Variants of a minibinder against a Bacillus IDEAL domain-containing protein

The target was an IDEAL domain-containing protein from Bacillus, with this sequence: MKFKIGQSVLISSRGVVGKVVKATHHVSIEKGKELSVIKYKVEVDGLLYAQEFDESLLTYEDKEFRKIKIAEINSLIDQALDTKDKDWFIELNLQRKTLEEGLVE

The 94-residue minibinder started as: SLVSRLLEDFEVEDVRIEGNELVVRARKDGNPVLIRIEKLPNKLIIEFEVETYEGKGVIIIIHEGGEYDLISTLGANLDFMERWLSEFREVVKQ

A model of the two together, with the target as the first chain:
């Protein structure tokens, strides 16, 4: 369980902060194959209902985590340059810019 | 059966029928639990409900077409339910 009930989290796709209000563990088993996922209901100011997100769609709302993610992206940018992948390079730069904007203060 | 294997470690205290559900009052590891079992033509739904100081913890097991779905509430004082979920995962794999 990566996030705690009551914790502030960043919804990565929207760039907004919300509060975790519920967490559930989902396990699916079919033909011996097992899939396990943790889901969170997140409450955002201005929305009437909490929305549910897979754990992978949420990040910590803290500056230390953003710095780690930015360092990872810088390494991938170097790789995109080495392979001359223009679309990947552009995508990585946009992701980095979004994370860097969260470090303003 | 799946039900009998899942309930092996439970101490059954009461069994009754409410509509299309079998309602079982039991204990596991000293915790009172309410169990609701609904058998549909091609689906079995089993719900385990435990009241705690911080609210209600729930585990739902759905068996349909050879597929199992297990859903459990997570919370700070619900660690025992993660142990129960782990036990149930092993039972359904048998």

All structures and effects described here are predictions from a structural model, plausible but untested by experiment.

The site centred on an exposed target strand. Binder strand 6 ran antiparallel to it, with Tyr68, Leu70, Ser72 and Leu74 making backbone hydrogen bonds to target Ile29, Val27, His25 and Ala23, respectively. Binder helix 2 lay over target His25, Val27 and Ile29, and its Arg89 and Lys93 formed salt bridges with target Glu34.

1. The predicted outcome of Ile71His was a large loss of binding relative to the starting baseline. The strand 6 isoleucine had packed against target His26; with histidine there, the binder could not be placed reliably. A nonpolar, strand-favoring side chain probably suited this spot better than a polar ring.

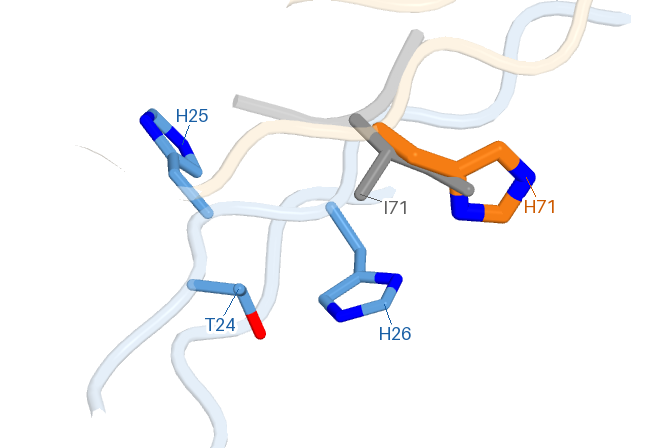
Ile71His overlaid on the baseline pose near target Thr24, His25 and His26, with the old side chain gray, the new orange and the target blue. The close-ups each come from a single predicted structure, whose polar contacts are dashed; a bond that most other predictions lack is treated as absent in the text.

2. In the model, Glu67Trp left the binder better at binding the target. The strand 6 glutamate had sat close to target Glu30, and tryptophan kept that packing while presumably relieving the charge repulsion. Binder Asp69, Thr73 and Asn77 gained contacts with target His26, Lys22 and Ile5, respectively, although binder Leu70 and Leu74 lost some packing. This variant became the baseline.

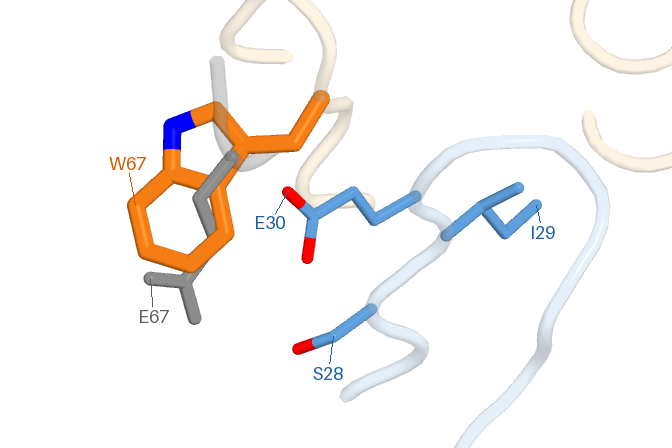
Glu67Trp beside target Ser28, Ile29 and Glu30.

3. Introducing Asp69Asn + Leu70Lys sharply decreased predicted affinity, leaving no dependable binding mode. Binder Asp69 had hydrogen-bonded to target His26 and Ser28, and Leu70 had paired with target Val27. Removing the carboxylate or putting charge in a hydrophobic position could each have been responsible.

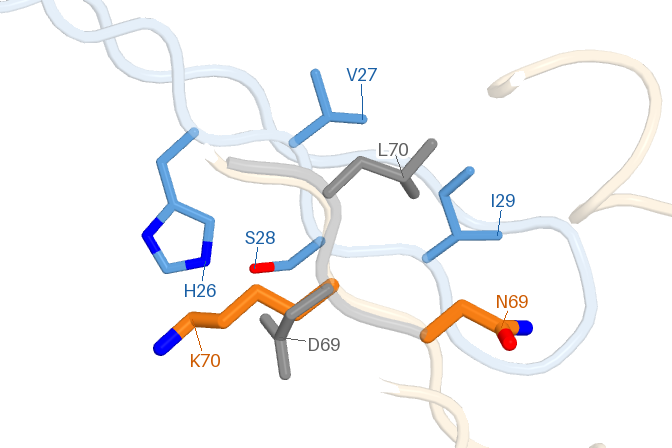
Asp69Asn + Leu70Lys overlaid on the baseline pose, with target His26 through Ile29.

4. Leu70Trp + Gly75Ile was expected to weaken the complex greatly. Binder Leu70 had paired with target Val27, while the loop glycine had grazed target Ile5 and Val21. The variant's placement was uncertain; added bulk may have crowded the strand or strained the loop.

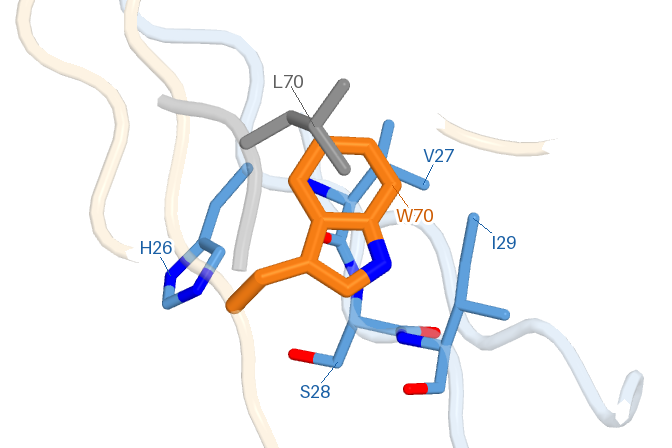
Leu70Trp overlaid on the baseline pose, with target His26 through Ile29.

5. The binder carrying Thr73Ile roughly matched the baseline in predicted binding. Both beta-branched side chains rested against target Lys22 from strand 6, suggesting that the hydroxyl contributed little. Threonine was retained.

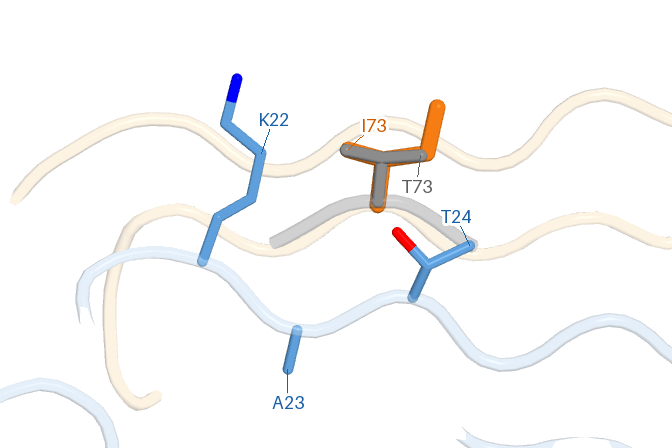
Thr73Ile beside target Lys22, Ala23 and Thr24.

6. For Ala76Trp, the computed outcome was a loss of binding. The loop alanine had only brushed target Ile5, whereas tryptophan packed against it. That added contact did not explain the decline, and alanine stayed.

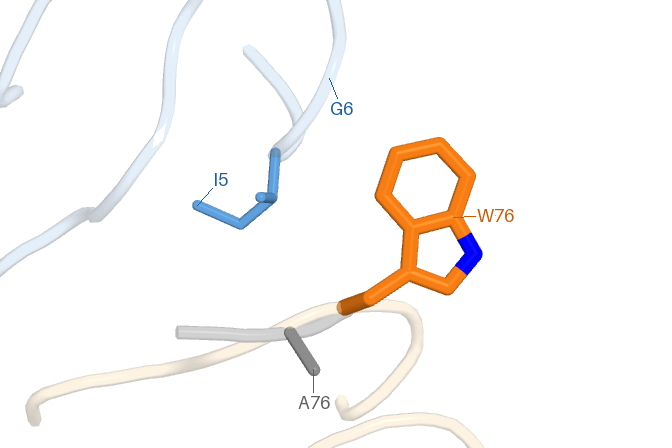
Ala76Trp beside target Ile5 and Gly6.

7. As modelled, Ala76Ser + Arg89Tyr made binding far worse. Binder Ala76 had scarcely reached target Ile5, but Arg89 had lain against target Val27 and formed a salt bridge with Glu34. No convincing complex emerged. Losing the positive charge was a plausible cause, though the mutations were not tested separately.

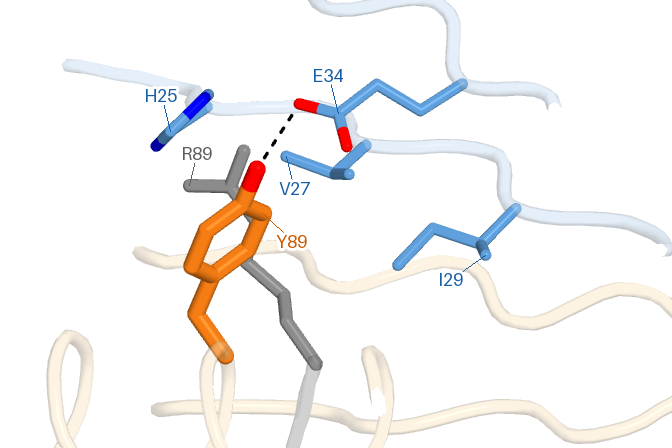
Arg89Tyr with target His25, Val27, Ile29 and Glu34.

8. Introducing Leu74Ile left predicted affinity about the same. Isoleucine kept the strand's backbone bond to target Ala23 and added packing against target Ile5 and Ala23. Binder Thr73 also gained a hydrogen bond to target Thr24, and binder Glu82 met target His25. The extra contacts brought no clear benefit, so leucine remained.

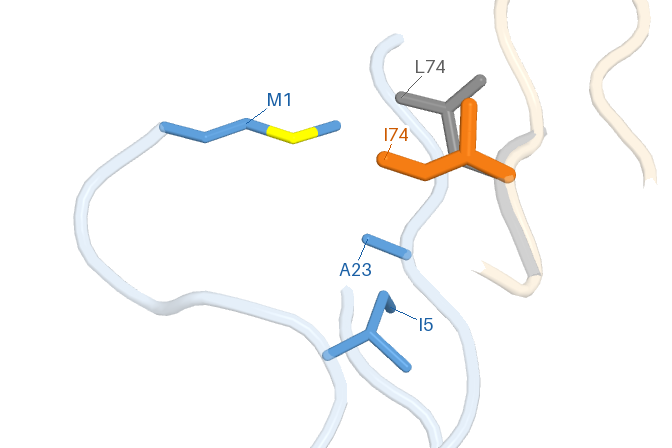
Leu74Ile among target Met1, Ile5 and Ala23.

9. Asp69Thr was expected to weaken the complex. Aspartate had hydrogen-bonded to target His26 and Ser28, whereas threonine only skimmed target Val27 and Ser28. Binder Trp67 and Leu74 gained packing, but Thr73 and Asn77 lost their contacts with target Lys22 and Ile5. The hydroxyl apparently could not replace the carboxylate between those polar partners.

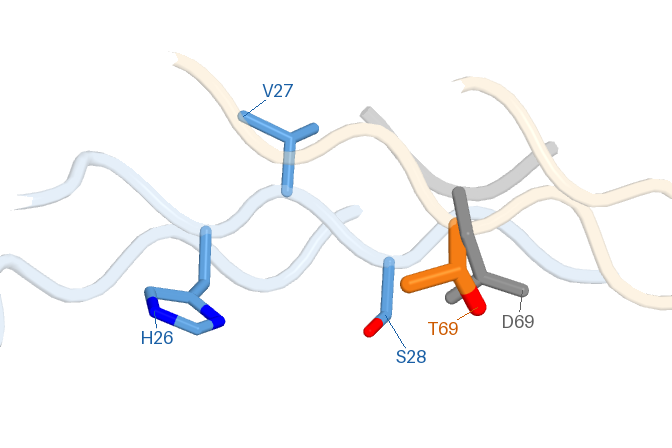
Asp69Thr opposite target His26, Val27 and Ser28.

10. The variant carrying Leu70Ile + Arg89Leu fell far below the baseline in predicted binding and had no well-defined position on the target. Both original residues had engaged target Val27, and leucine could not reproduce the arginine's salt bridge to target Glu34. This echoed variant 7, although branching at binder position 70 might also have hurt.

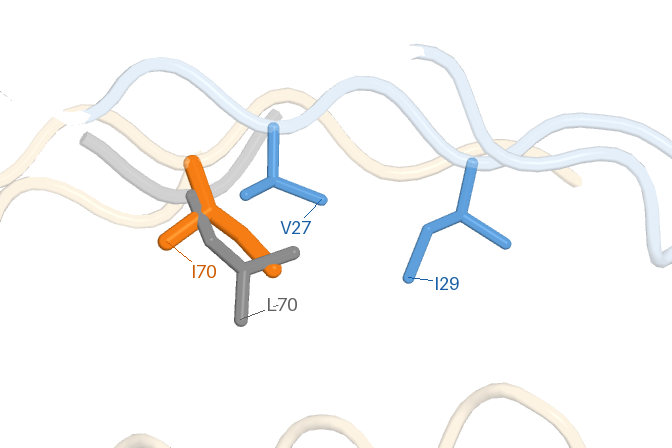
Leu70Ile beside target Val27 and Ile29.

11. The modelled outcome of Leu40Ile was essentially no change in binding. This position lay on binder strand 3, where neither side chain made lasting contact with the target. The mutation was not kept.

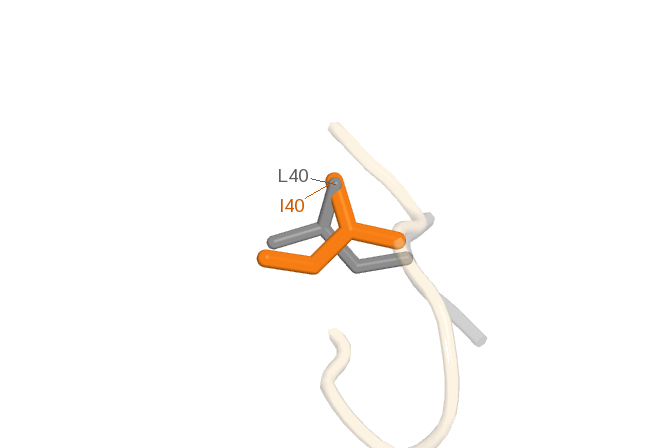
Leu40Ile, with no target residue near enough to draw.

12. In the model, Val92Arg left the binder much worse at binding. The helix 2 valine had made only glancing contact with target Ile29, and the arginine variant could not be docked with confidence. A long, charged side chain may have disturbed the packing between helix and strand.

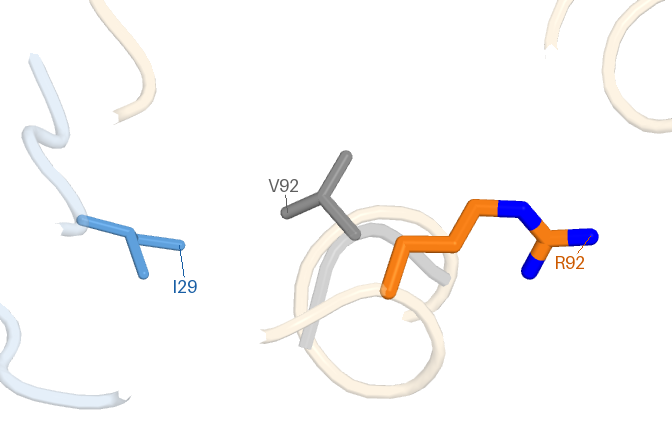
Val92Arg overlaid on the baseline pose near target Ile29.

13. Introducing Ser72Leu increased predicted affinity. The strand 6 backbone bond to target His25 persisted, and leucine now packed against target Met1. A larger aliphatic side chain probably covered hydrophobic surface that serine could not reach. This became the baseline, with Trp67 retained.

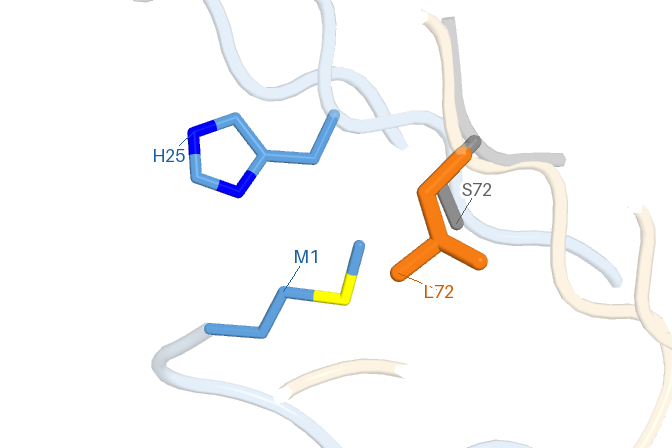
Ser72Leu beside target Met1 and His25.

14. Trp67Lys + Gly75Asp was expected to strengthen the complex. Lysine kept the packing against target Glu30 but lost a hydrogen bond that tryptophan had made to it. The loop aspartate, like glycine, lightly touched target Ile5 and Val21, and also approached Lys22. Both new charges thus lay near opposite ones, which may have helped, although no salt bridge appeared for either and neither was tested alone. Both were carried forward.

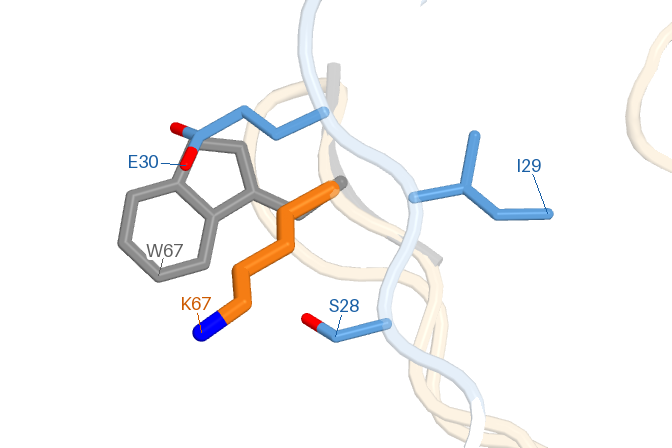
Trp67Lys beside target Ser28, Ile29 and Glu30.

15. The binder carrying Tyr68Leu + Leu72Lys underperformed the baseline in predicted binding. Both backbone pairings survived, but binder position 72 exchanged packing on target Met1 for His25. Binder Leu74 also lost target Met1, and Arg89 its packing against target Glu34, while Leu70 gained packing against target Val27. Uncovering the methionine was a likely cost, though removing the tyrosine ring could have contributed.

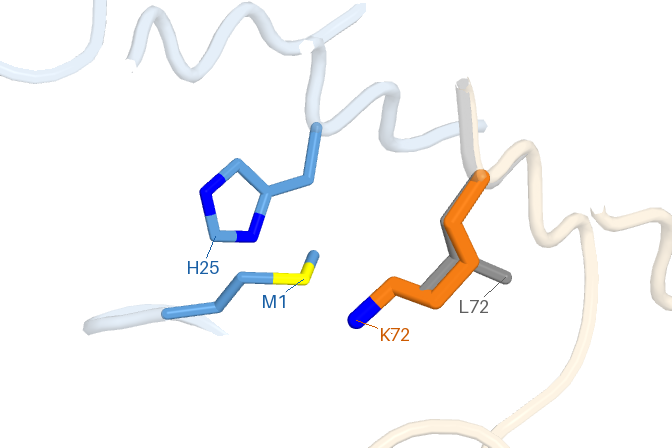
Leu72Lys beside target Met1 and His25.

16. The predicted outcome of Thr73Met was no appreciable change in binding. Methionine gave up threonine's packing against target Lys22 and merely brushed target Ala23 and Thr24. As with isoleucine, this strand position seemed tolerant, and the baseline stood.

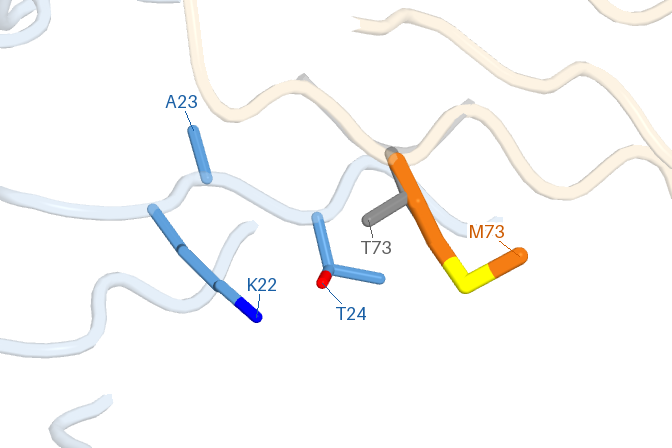
Thr73Met beside target Lys22, Ala23 and Thr24.

17. As modelled, Asp79Ile + Glu82Thr left binding no better or worse. On helix 2, binder Asp79 had formed a salt bridge with target Lys4, and Glu82 had leaned on target Met1. Neither replacement held a steady contact, suggesting that these interactions were dispensable. The pair was not adopted.

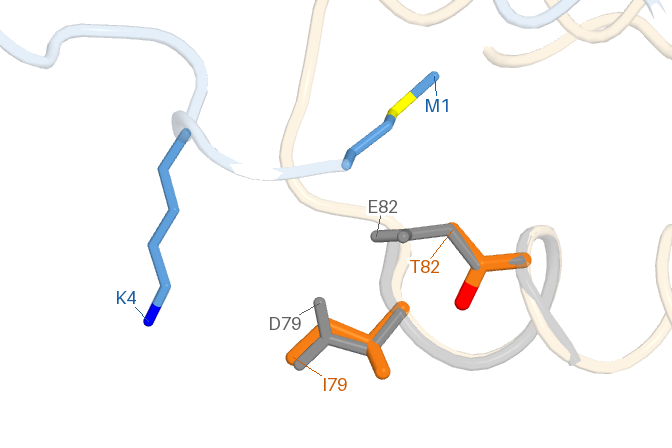
Asp79Ile + Glu82Thr with target Met1 and Lys4.

18. Introducing Lys93Ser left computed affinity roughly unchanged. The helix 2 lysine had packed against target Ile29 and paired with Glu34; serine kept only a faint contact with Ile29. Binder Arg89 may have been partner enough for that glutamate. Lysine stayed in the baseline.

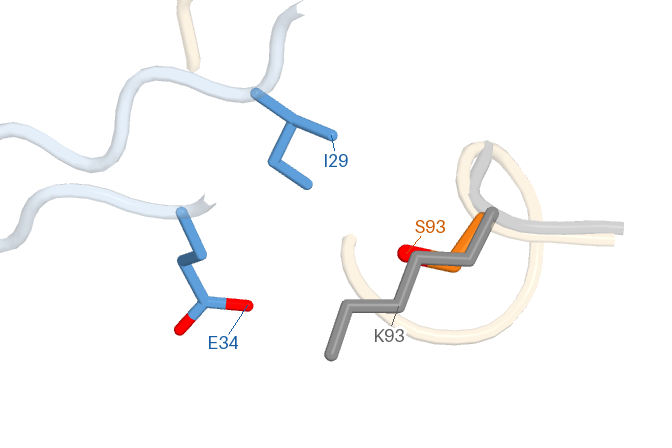
Lys93Ser near target Ile29 and Glu34.

19. Leu70Tyr was expected to weaken the complex. The backbone bond to target Val27 held, but binder Arg89 and Lys93 lost their packing against target Glu34 and Ile29, respectively. The larger ring may have nudged helix 2 away, and leucine was kept.

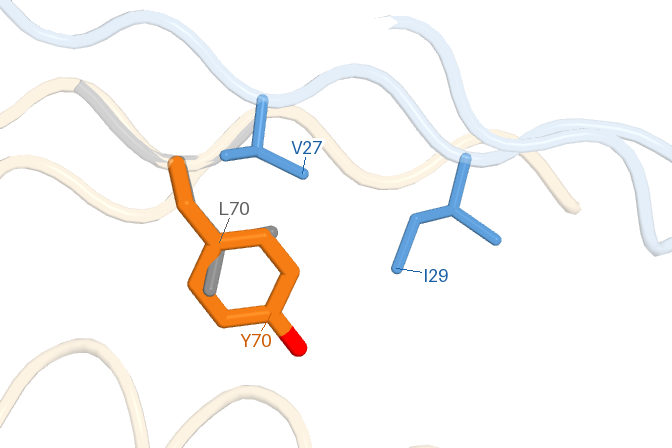
Leu70Tyr beside target Val27 and Ile29.

The best design was variant 14, which differed from the start by Glu67Lys + Ser72Leu + Gly75Asp. It was predicted to bind far better than the start, through a confidently modelled interface. Its sequence was: SLVSRLLEDFEVEDVRIEGNELVVRARKDGNPVLIRIEKLPNKLIIEFEVETYEGKGVIIIIHEGGKYDLILTLDANLDFMERWLSEFREVVKQ

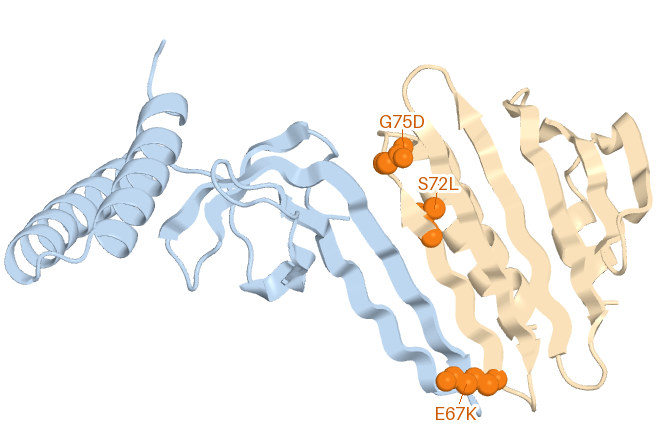
The final complex, with the target pale blue, the binder pale orange and the side chains changed from the start as orange spheres.

For this target, the predictions favored a binder strand paired through positions 68, 70, 72 and 74 with the target backbone from Ile29 to Ala23. Along that strand they preferred Asp69 for hydrogen bonds to target His26 and Ser28, nonpolar Ile71 against target His26, Leu72 against target Met1, and a neutral or positive residue at 67 beside target Glu30. Binder Leu70 and Arg89, the latter paired with target Glu34, were best left alone, although the evidence for arginine came only from double mutants, as did that for Asp75.

Binder positions 73, 79, 82 and 93 tolerated the changes tried, and 74 accepted isoleucine. The predictions argued against an acid at binder position 67, threonine at 69, histidine at 71, aromatic bulk at 70 or 76 and arginine at 92, and less directly against lysine at 70 or 72.